Mutating a minibinder against a Bacillota phosphoesterase

The target was a phosphoesterase from Bacillota, or possibly one domain of it.

Target sequence: MKTMIIFSDTHGHREGIERLMPLFSENDYVIHLGDGAGDMREVVNAFPEKVFVCQGNCDFVPALSEGELEVEGVKIFFCHGHRYRVKSELSSLAEEARRRGCRVALYGHTHRADISEEGGVLLVNPGSLRRPAGEGGGYCYLTVEGEKVYPVLVGESVY

Starting binder: MARRRRRSRRRARRRLILRRGLRRIVEEVLEELEERGLDDLDSKPIQIYEDEDGDIRIRVTYYDEDGEEKSFDLD

Backbone model:
């Protein structure tokens, strides 16, 4: 079993990241999907081999435009999502993931936690860690075991 | 007395979830899926959230053979 902590759209909310810090040492991967890439400086310094940070539309620091991981035979695509118009529809994101042979696409940008599936691609958005009122938020704990994927959306009121 | 017990149960459930950890929660979901004959599915969304009564819920969502969305809760 491999495990990942996935969160997004922190927008300067470092206190939320600090509350998650104990999880980063205990998990195999940490992914920040953008819009707050600069908030990750301390996390990248502490865990340079397992942390991946995407550049969102509000980021001006160097970060990944997008990326892929292969975990337990499952290919996982990740990006902020703004370049795939995820606020309008998810079809372009799903199509790109399929083109890459990815079964999972991780995205942010909408600030809405969501898990859906399109064309055999599992589409996962952790929402915003900063949490805007009424839109939901938190982080995603994702496990991969035996080519099976189990995303867990952990709501802001829990953590 | 019933109100005090209810609030104590809520705090105990939150501490139980935190002490068990997310890995153990996923393992319990996998056991339940096997008991239900649903362990052949490739992915299962899990949600951990607080309901309107302040209780922590663990909900598992899956799609049946007809493509319809189904769900169940762990205690």
């Amino acid at each position: 079993m491999k495990t990942m902590i996935i969160f997004s759209d922190t927008h300067g909310h470092r206190e939320g990241i600090e509350r998650l810090m104990p999880l980063f040492s205990e998990n195999d991967y940490v992914i920040h999907l953008g819009d707050g890439a600069g908030d990750m400086r301390e996390v990248v310094n502490a865990f340079p081999e397992k942390v991946f940070v995407c550049q969102g539309n509000c980021d001006f620091v160097p970060a990944l435009s997008e990326g892929e991981l292969e975990v337990e035979g499952v290919k996982i695509f990740f990006c902020h999502g703004h370049r795939y118009r995820v606020k309008s529809e998810l079809s372009s994101l799903a199509e790109e993931a399929r083109r890459r042979g990815c079964r999972v696409a991780l995205y942010g940008h909408t600030h809405r936690a969501d898990i859906s599936e399109e064309g055999g691609v599992l589409l996962v958005n952790p929402g915003s860690l900063r949490r805007p009122a009424g839109e939901g938020g938190g982080y995603c704990y994702l496990t991969v075991e035996g080519e099976k994927v189990y995303p867990v959306l952990v709501g802001e009121s829990v953590y | 007395m019933a109100r005090r017990r209810r609030r104590s149960r809520r705090r105990a459930r939150r501490r139980l979830i935190l002490r068990r950890g997310l890995r153990r929660i996923v393992e319990e979901v996998l056991e339940e899926l096997e008991e239900r004959g649903l362990d052949d599915l490739d992915s299962k969304p899990i949600q951990i959230y607080e309901d309107e009564d302040g209780d922590i819920r663990i909900r598992v969502t899956y799609y049946d053979e007809d493509g319809e969305e189904k769900s169940f809760d762990l205690d």

All structures and outcomes described here were computed by a model, not measured.

Trial 1, V26A + Y49D, was predicted to impair binding relative to the starting design. Binder Val26, in the second helix, had rested against target Tyr141 and Thr143, while Tyr49, in the first strand, had grazed target Val158. The mutant could not be placed reliably, so its contacts were unknown. Trimming a nonpolar contact or putting a charge near a valine could each have been costly. The starting design remained the reference, the best so far, on which the next trial was built.

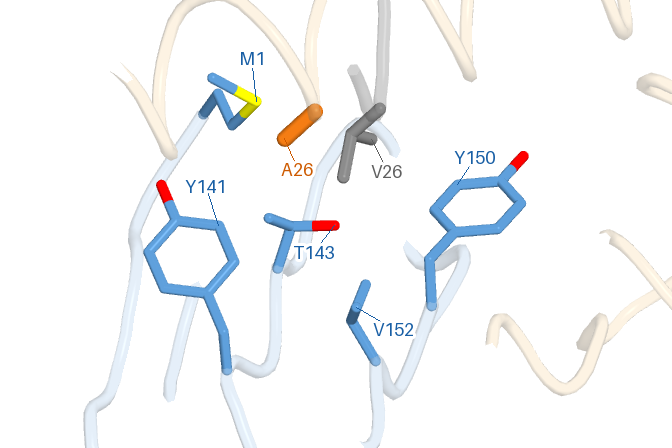
V26A with target Met1, Tyr141, Thr143, Tyr150 and Val152, showing the old side chain in gray, the new one in orange and the target's residues in blue. Throughout, dashed lines are the polar contacts of just the one model drawn; a bond that most other predictions lack is treated as absent in the text.

With Q47E in trial 2, the modelled interface improved. In the binder's first strand, Gln47 had only brushed target Leu153, whereas Glu47 lay against it. The pose also shifted: binder Ile17, Leu22 and Glu27 gained contacts with target Tyr159, Leu23 and Met1, respectively, while others were lost, including a backbone hydrogen bond from binder Ile46 to target Pro151. Leucine offers a carboxylate no partner, so the benefit may have come from the side chain's methylenes or the new seating. Q47E entered the reference.

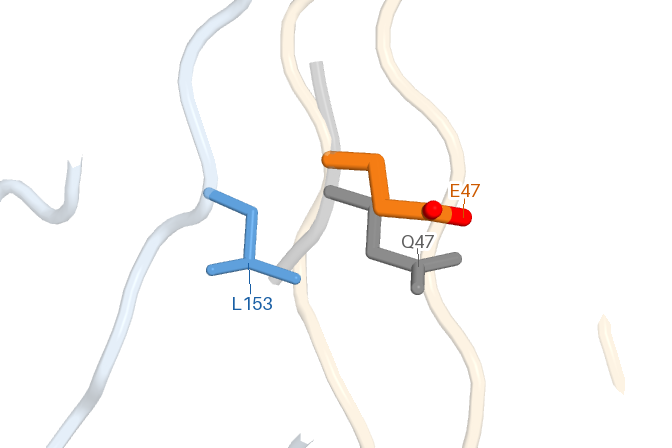
Q47E with target Leu153.

Trial 3 tested R14M, which ranked far worse and was discarded. Arg14, in the binder's first helix, had made marginal contact with target Ser157 and Val158, and Met14 had no stable partner. Elsewhere, binder Ile17, Glu27 and Leu30 lost contacts, while Leu18, Val26 and Asp39 gained some. That rearrangement may have mattered, but the faint contacts of the arginine itself did not explain so large a drop.

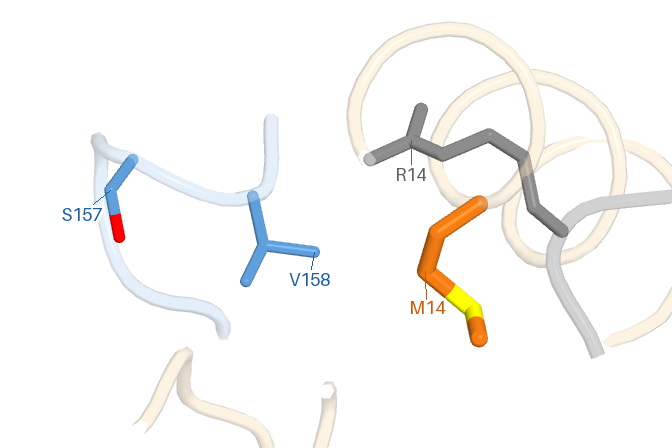
R14M with target Ser157 and Val158.

In trial 4, I17V + K44V was computed to be favorable. Shortening binder residue 17 traded its contact with target Tyr159 for a light touch on Val158. In the loop before the binder's first strand, Lys44 had only skimmed target Ile115, but Val44 leaned on target Tyr150 and made a backbone hydrogen bond with Val149, as did binder Asp42. Valine favors an extended backbone and suits an aromatic neighbor, so it plausibly helped the loop lie along the target's strand, though it was not tested alone. Both mutations were carried forward.

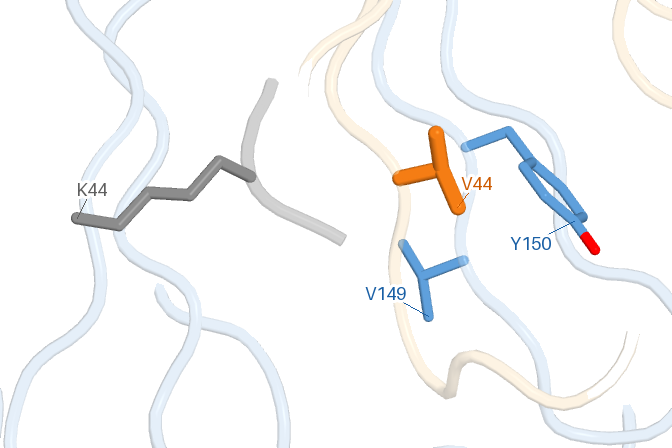
K44V with target Val149 and Tyr150, the old binder superimposed on the new pose.

The modelled interface deteriorated in trial 5, with R19N + L41V. Binder position 19, in the first helix, had no lasting target contact as either residue, and loop position 41 stayed at the fringe of target Lys148. Binder Val26 lost target Thr143 and Ser43 lost target Val149, although Ser43 gained a hydrogen bond to target Arg103 and Tyr63 reached target Glu117. These exchanges gave no clear cause, and the pair was dropped.

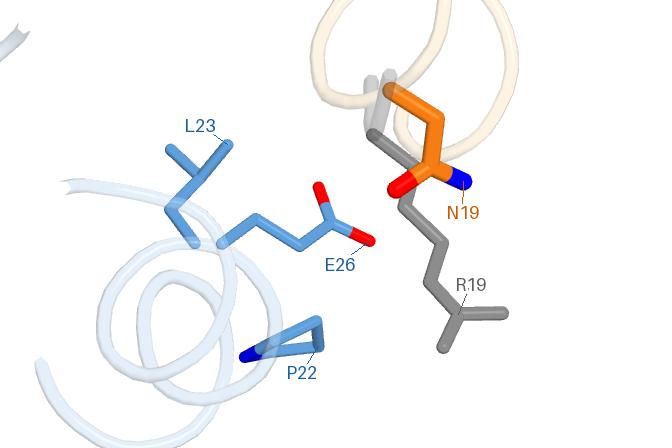
R19N with target Pro22, Leu23 and Glu26.

Trial 6, R20K + D42L, ranked about level with the reference and was not kept. Neither arginine nor lysine at binder position 20 engaged the target. In the loop, Leu42 preserved the backbone hydrogen bond to target Val149, and added both side-chain contact and a backbone hydrogen bond with target Arg103. Main-chain bonds do not require a particular side chain, which may be why replacing an acid with leucine was tolerated.

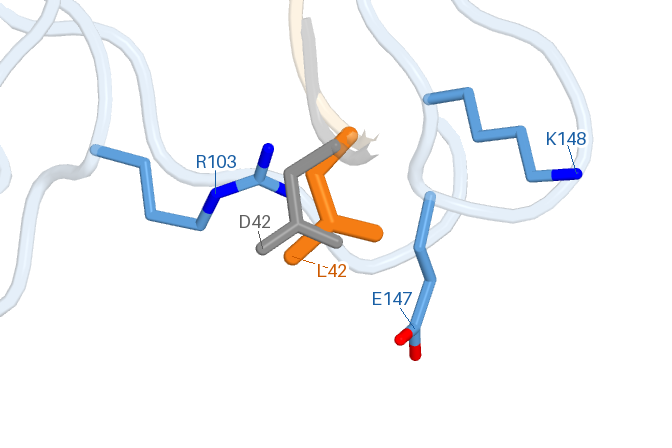
D42L with target Arg103, Glu147 and Lys148.

R20S + L30W, in trial 7, left predicted binding essentially unchanged. Binder Ser20 came just within reach of target Leu23 and Glu26. In the second helix, Leu30 had contacted target Tyr150, and the larger Trp30 spread across Met1, Thr143 and Glu145 as well. Meanwhile, binder Val26 lost target Thr143 and Ser43 lost target Val149. There was evidently room for a large ring, but the broader coverage brought no net gain, and the reference stood.

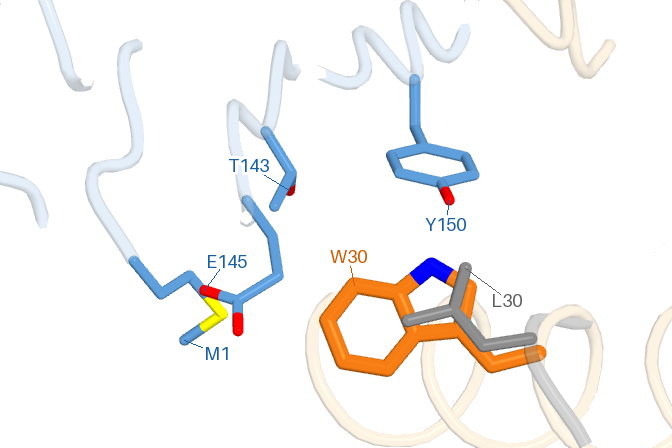
L30W with target Met1, Thr143, Glu145 and Tyr150.

Trial 8 introduced L22M + E47D and was computed to be unfavorable. Leu22, in the binder's second helix, had sat against target Tyr139 and Tyr141. Met22 kept Tyr141 but exchanged Tyr139 for Val152 and Val154. At binder position 47, the contact with target Leu153 was slight both before and after. A branched leucine may have fitted the two rings better than flexible methionine, or aspartate, a poor strand former, may have been responsible. Neither mutation was retained.

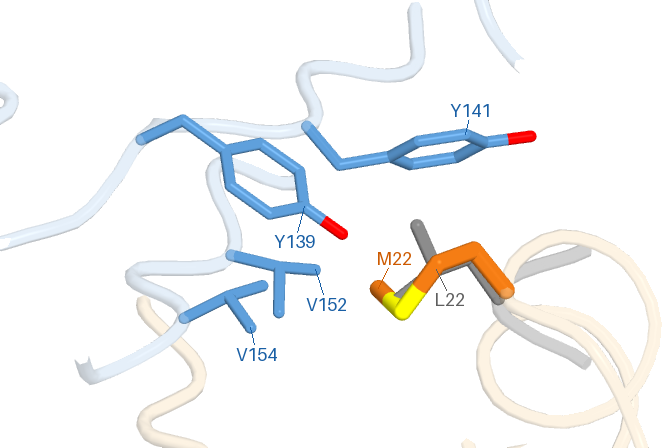
L22M with target Tyr139, Tyr141, Val152 and Val154.

For R20L + E47K in trial 9, the ranking hardly moved, and the reference was unchanged. Binder Leu20 found no regular partner, and Lys47 brushed target Leu153 as glutamate had. Tolerance of a charge reversal suggested that negative charge was not the important feature at position 47. Length alone was no explanation either, since glutamine, the same size as glutamate, had ranked worse.

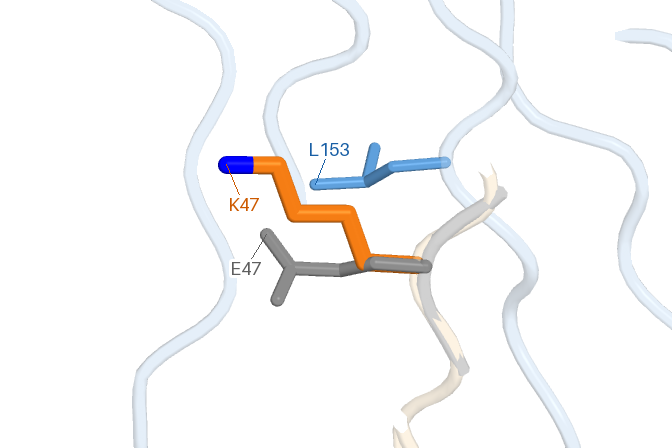
E47K with target Leu153.

Trial 10, D39S + V44I, was predicted to impair binding and was set aside. In the binder's loop, Ser39 made a backbone hydrogen bond to target Lys148, which Asp39 had only approached. Ile44 kept the valine's bond to target Val149 and its contact with Tyr150, while binder Val26 and Ser43 lost target Thr143 and Val149, respectively. Removing an acid near a lysine or crowding position 44 might have hurt, but the contacts did not settle it.

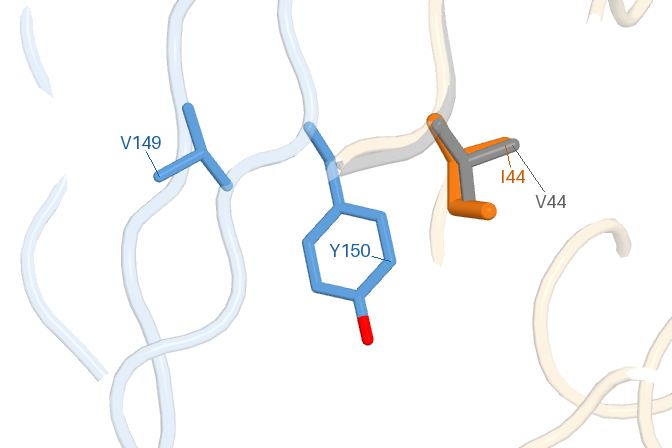
V44I with target Val149 and Tyr150.

L30K + Y49F ranked better in trial 11. Binder Lys30 maintained the leucine's contact with target Tyr150 and added a salt bridge to target Glu145. Lysine can do both because its charge sits at the end of a hydrocarbon stem. Binder Phe49 grazed target Val158 just as tyrosine had, and binder Glu27 ended up near the like-charged Glu145. The salt bridge was the most visible gain, but an effect of removing the tyrosine hydroxyl could not be excluded. Both mutations joined the reference.

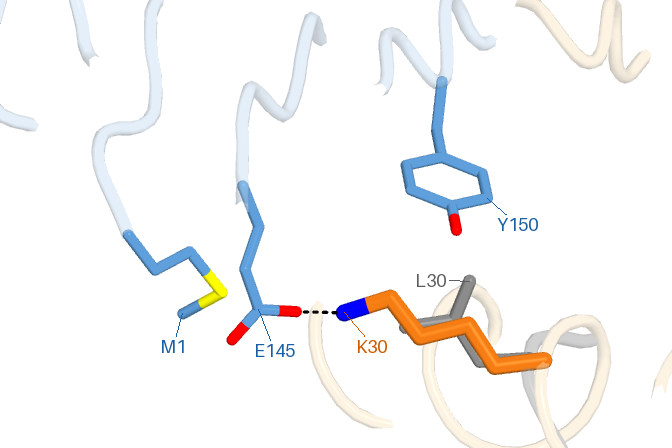
L30K with target Met1, Glu145 and Tyr150.

Trial 12, R14H, was computed to be neutral and was not adopted. By this stage binder Arg14 had no persistent target contact, and histidine made none either. Arginine was therefore dispensable in this background. The large penalty for methionine in trial 3 may have been specific to that residue or to the earlier reference.

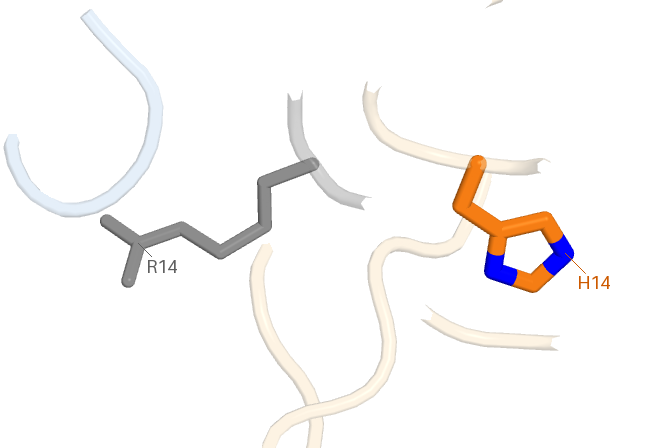
R14H, with the old binder superimposed on the new pose and no target residue near enough to draw.

With D42W + I46F in trial 13, the modelled interface deteriorated sharply. Binder Trp42 lay against target Arg103, Leu122 and Val149, keeping the backbone bond to Val149 but losing the one to Arg103. In the first strand, Phe46 retained the isoleucine's backbone bonds to target Pro151 and Leu153 and its contact with Val152. With most contacts intact, the size of the drop was not readily explained. One or both rings may have been too bulky for the closely paired backbones. The pair was rejected.

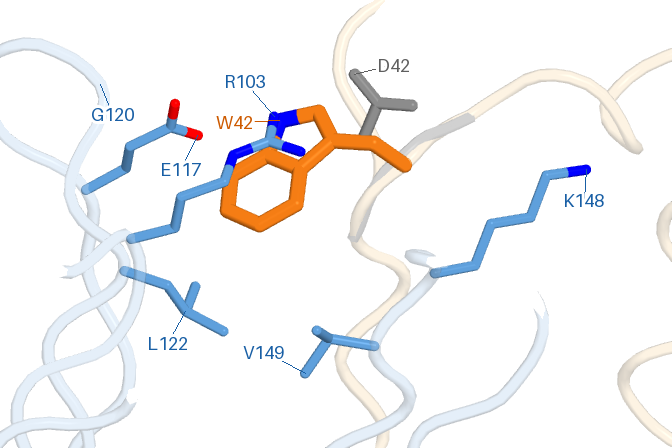
D42W with target Arg103, Leu122 and Val149 among the surrounding residues.

R13W made no appreciable difference to predicted binding in trial 14. Position 13, in the binder's first helix, had no consistent target contact as arginine or tryptophan. Binder Val17 settled against target Val158, and Arg20 against target Pro22 and Leu23, without benefit. The new ring apparently had nothing to bury itself against, and the reference stayed as it was.

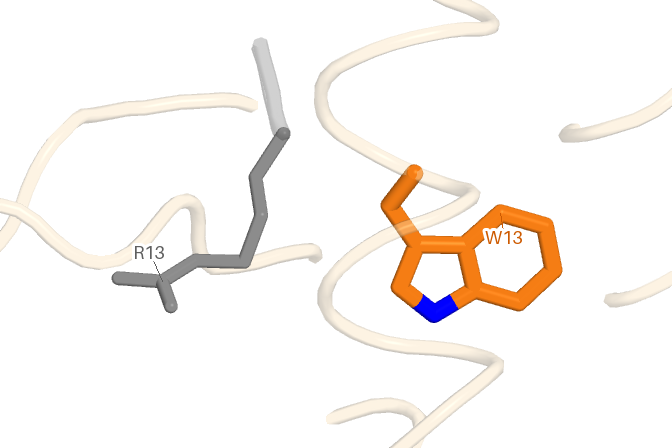
R13W, with the old binder superimposed on the new pose and no target residue within drawing range.

Trial 15, K30M + S43Q, ranked alongside the reference without replacing it. Binder Met30 gave up the salt bridge but contacted target Met1, Glu145 and Tyr150, and the close approach of binder Glu27 to Glu145 disappeared. In the loop, Gln43 stayed on target Leu122 but lost the serine's hydrogen bond to Arg103. Neither polar interaction seemed essential, perhaps because added nonpolar contact and reduced repulsion compensated.

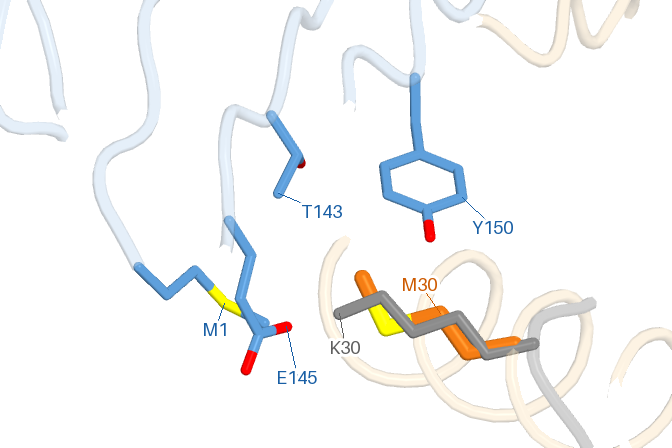
K30M with target Met1, Thr143, Glu145 and Tyr150.

In trial 16, L18Q + Y63E had no clear effect on the ranking and was not carried forward. Leu18, in the binder's first helix, had lightly touched target Val158 and Tyr159, and Gln18 reached only Tyr159. In the second strand, Tyr63 had lacked a stable partner, whereas Glu63 came near target Glu117. Two neighboring acids would normally repel, but these positions were probably too peripheral to matter much.

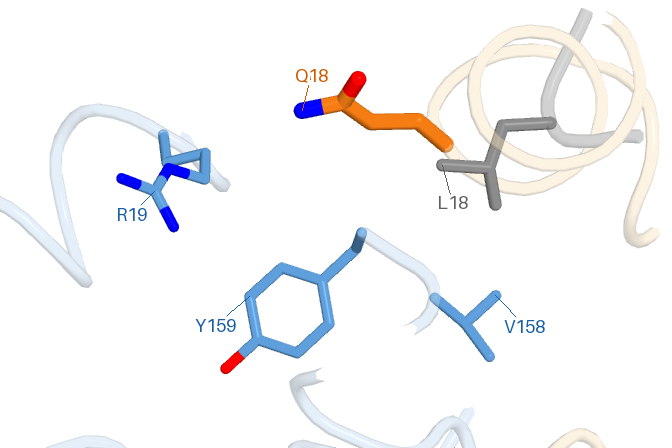
L18Q with target Arg19, Val158 and Tyr159.

Predicted binding held steady with S43E + I56V in trial 17. Binder Glu43 replaced the serine's hydrogen bond to target Arg103 with a salt bridge and still contacted Leu122. Val56, in the binder's second strand, lost the isoleucine's faint contact with target Val158. Exposed salt bridges often gain little because water competes for both charges, though a small gain and loss could also have cancelled. The reference was kept.

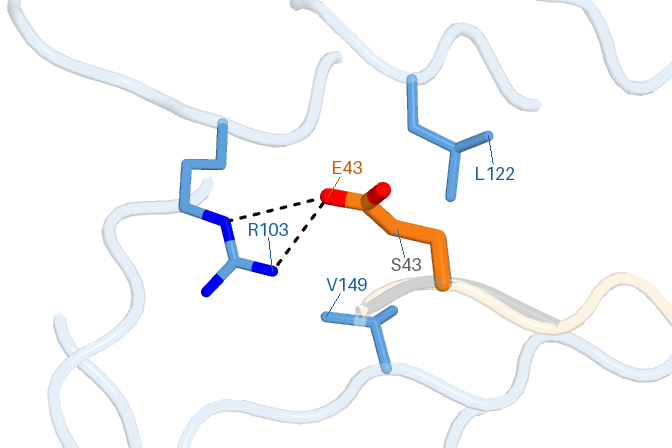
S43E with target Arg103, Leu122 and Val149.

Trial 18, R11A + Y63E, was computed to be neither favorable nor unfavorable, and was not taken up. Binder position 11, in the first helix, had no sustained target contact before or after. Binder Glu63 again approached target Glu117 without an evident penalty, supporting the view that it lay outside the core interface.

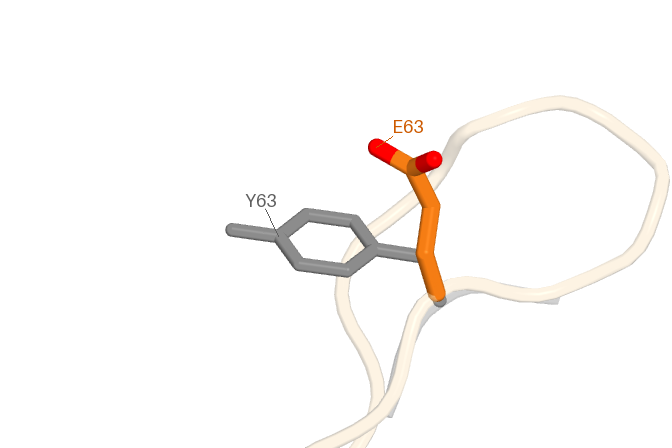
Y63E, with no target residue close enough to be shown.

The best design overall was the one from trial 11, carrying I17V + L30K + K44V + Q47E + Y49F. It ranked far better than the start, and its interface was predicted with confidence.

Final binder: MARRRRRSRRRARRRLVLRRGLRRIVEEVKEELEERGLDDLDSVPIEIFEDEDGDIRIRVTYYDEDGEEKSFDLD

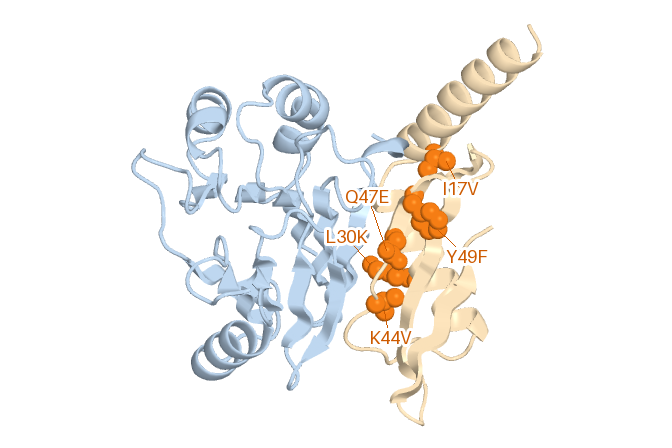
The whole final complex, with the target in pale blue, the binder in pale orange and the side chains that differ from the start as orange spheres.

Taken together, the predictions favored a binder that pairs its backbone with the target's strand from Val149 to Gly155. Binder Asp42 and Val44 bonded to target Val149, Ile46 to Pro151 and Leu153, and Ile48 to Leu153 and Gly155. The favored side chains were branched and aliphatic: Val44 against target Tyr150, Ile46 against Val152, and Ile48 against Val152 and Val158. Position 47, beside target Leu153, accepted glutamate or lysine.

From the second helix, the models favored medium-sized nonpolar residues on the target's tyrosines, with Leu22 on Tyr139 and Tyr141, and Val26 on Tyr141 and Tyr150, while Arg23 covered target Met1. Position 30 suited a long side chain that could reach target Tyr150, either lysine bridging to Glu145 or methionine. Position 43 tolerated several polar residues near target Arg103 and Leu122.

The predictions argued against methionine at binder position 14 and against large aromatics at 42 and 46 together. They also disfavored V26A + Y49D, R19N + L41V, L22M + E47D and D39S + V44I, though only as pairs. Extra bulk or charge pairing at the rim generally brought no predicted gain, so the priority they suggested was to preserve the strand pairing and the compact nonpolar contacts beside it.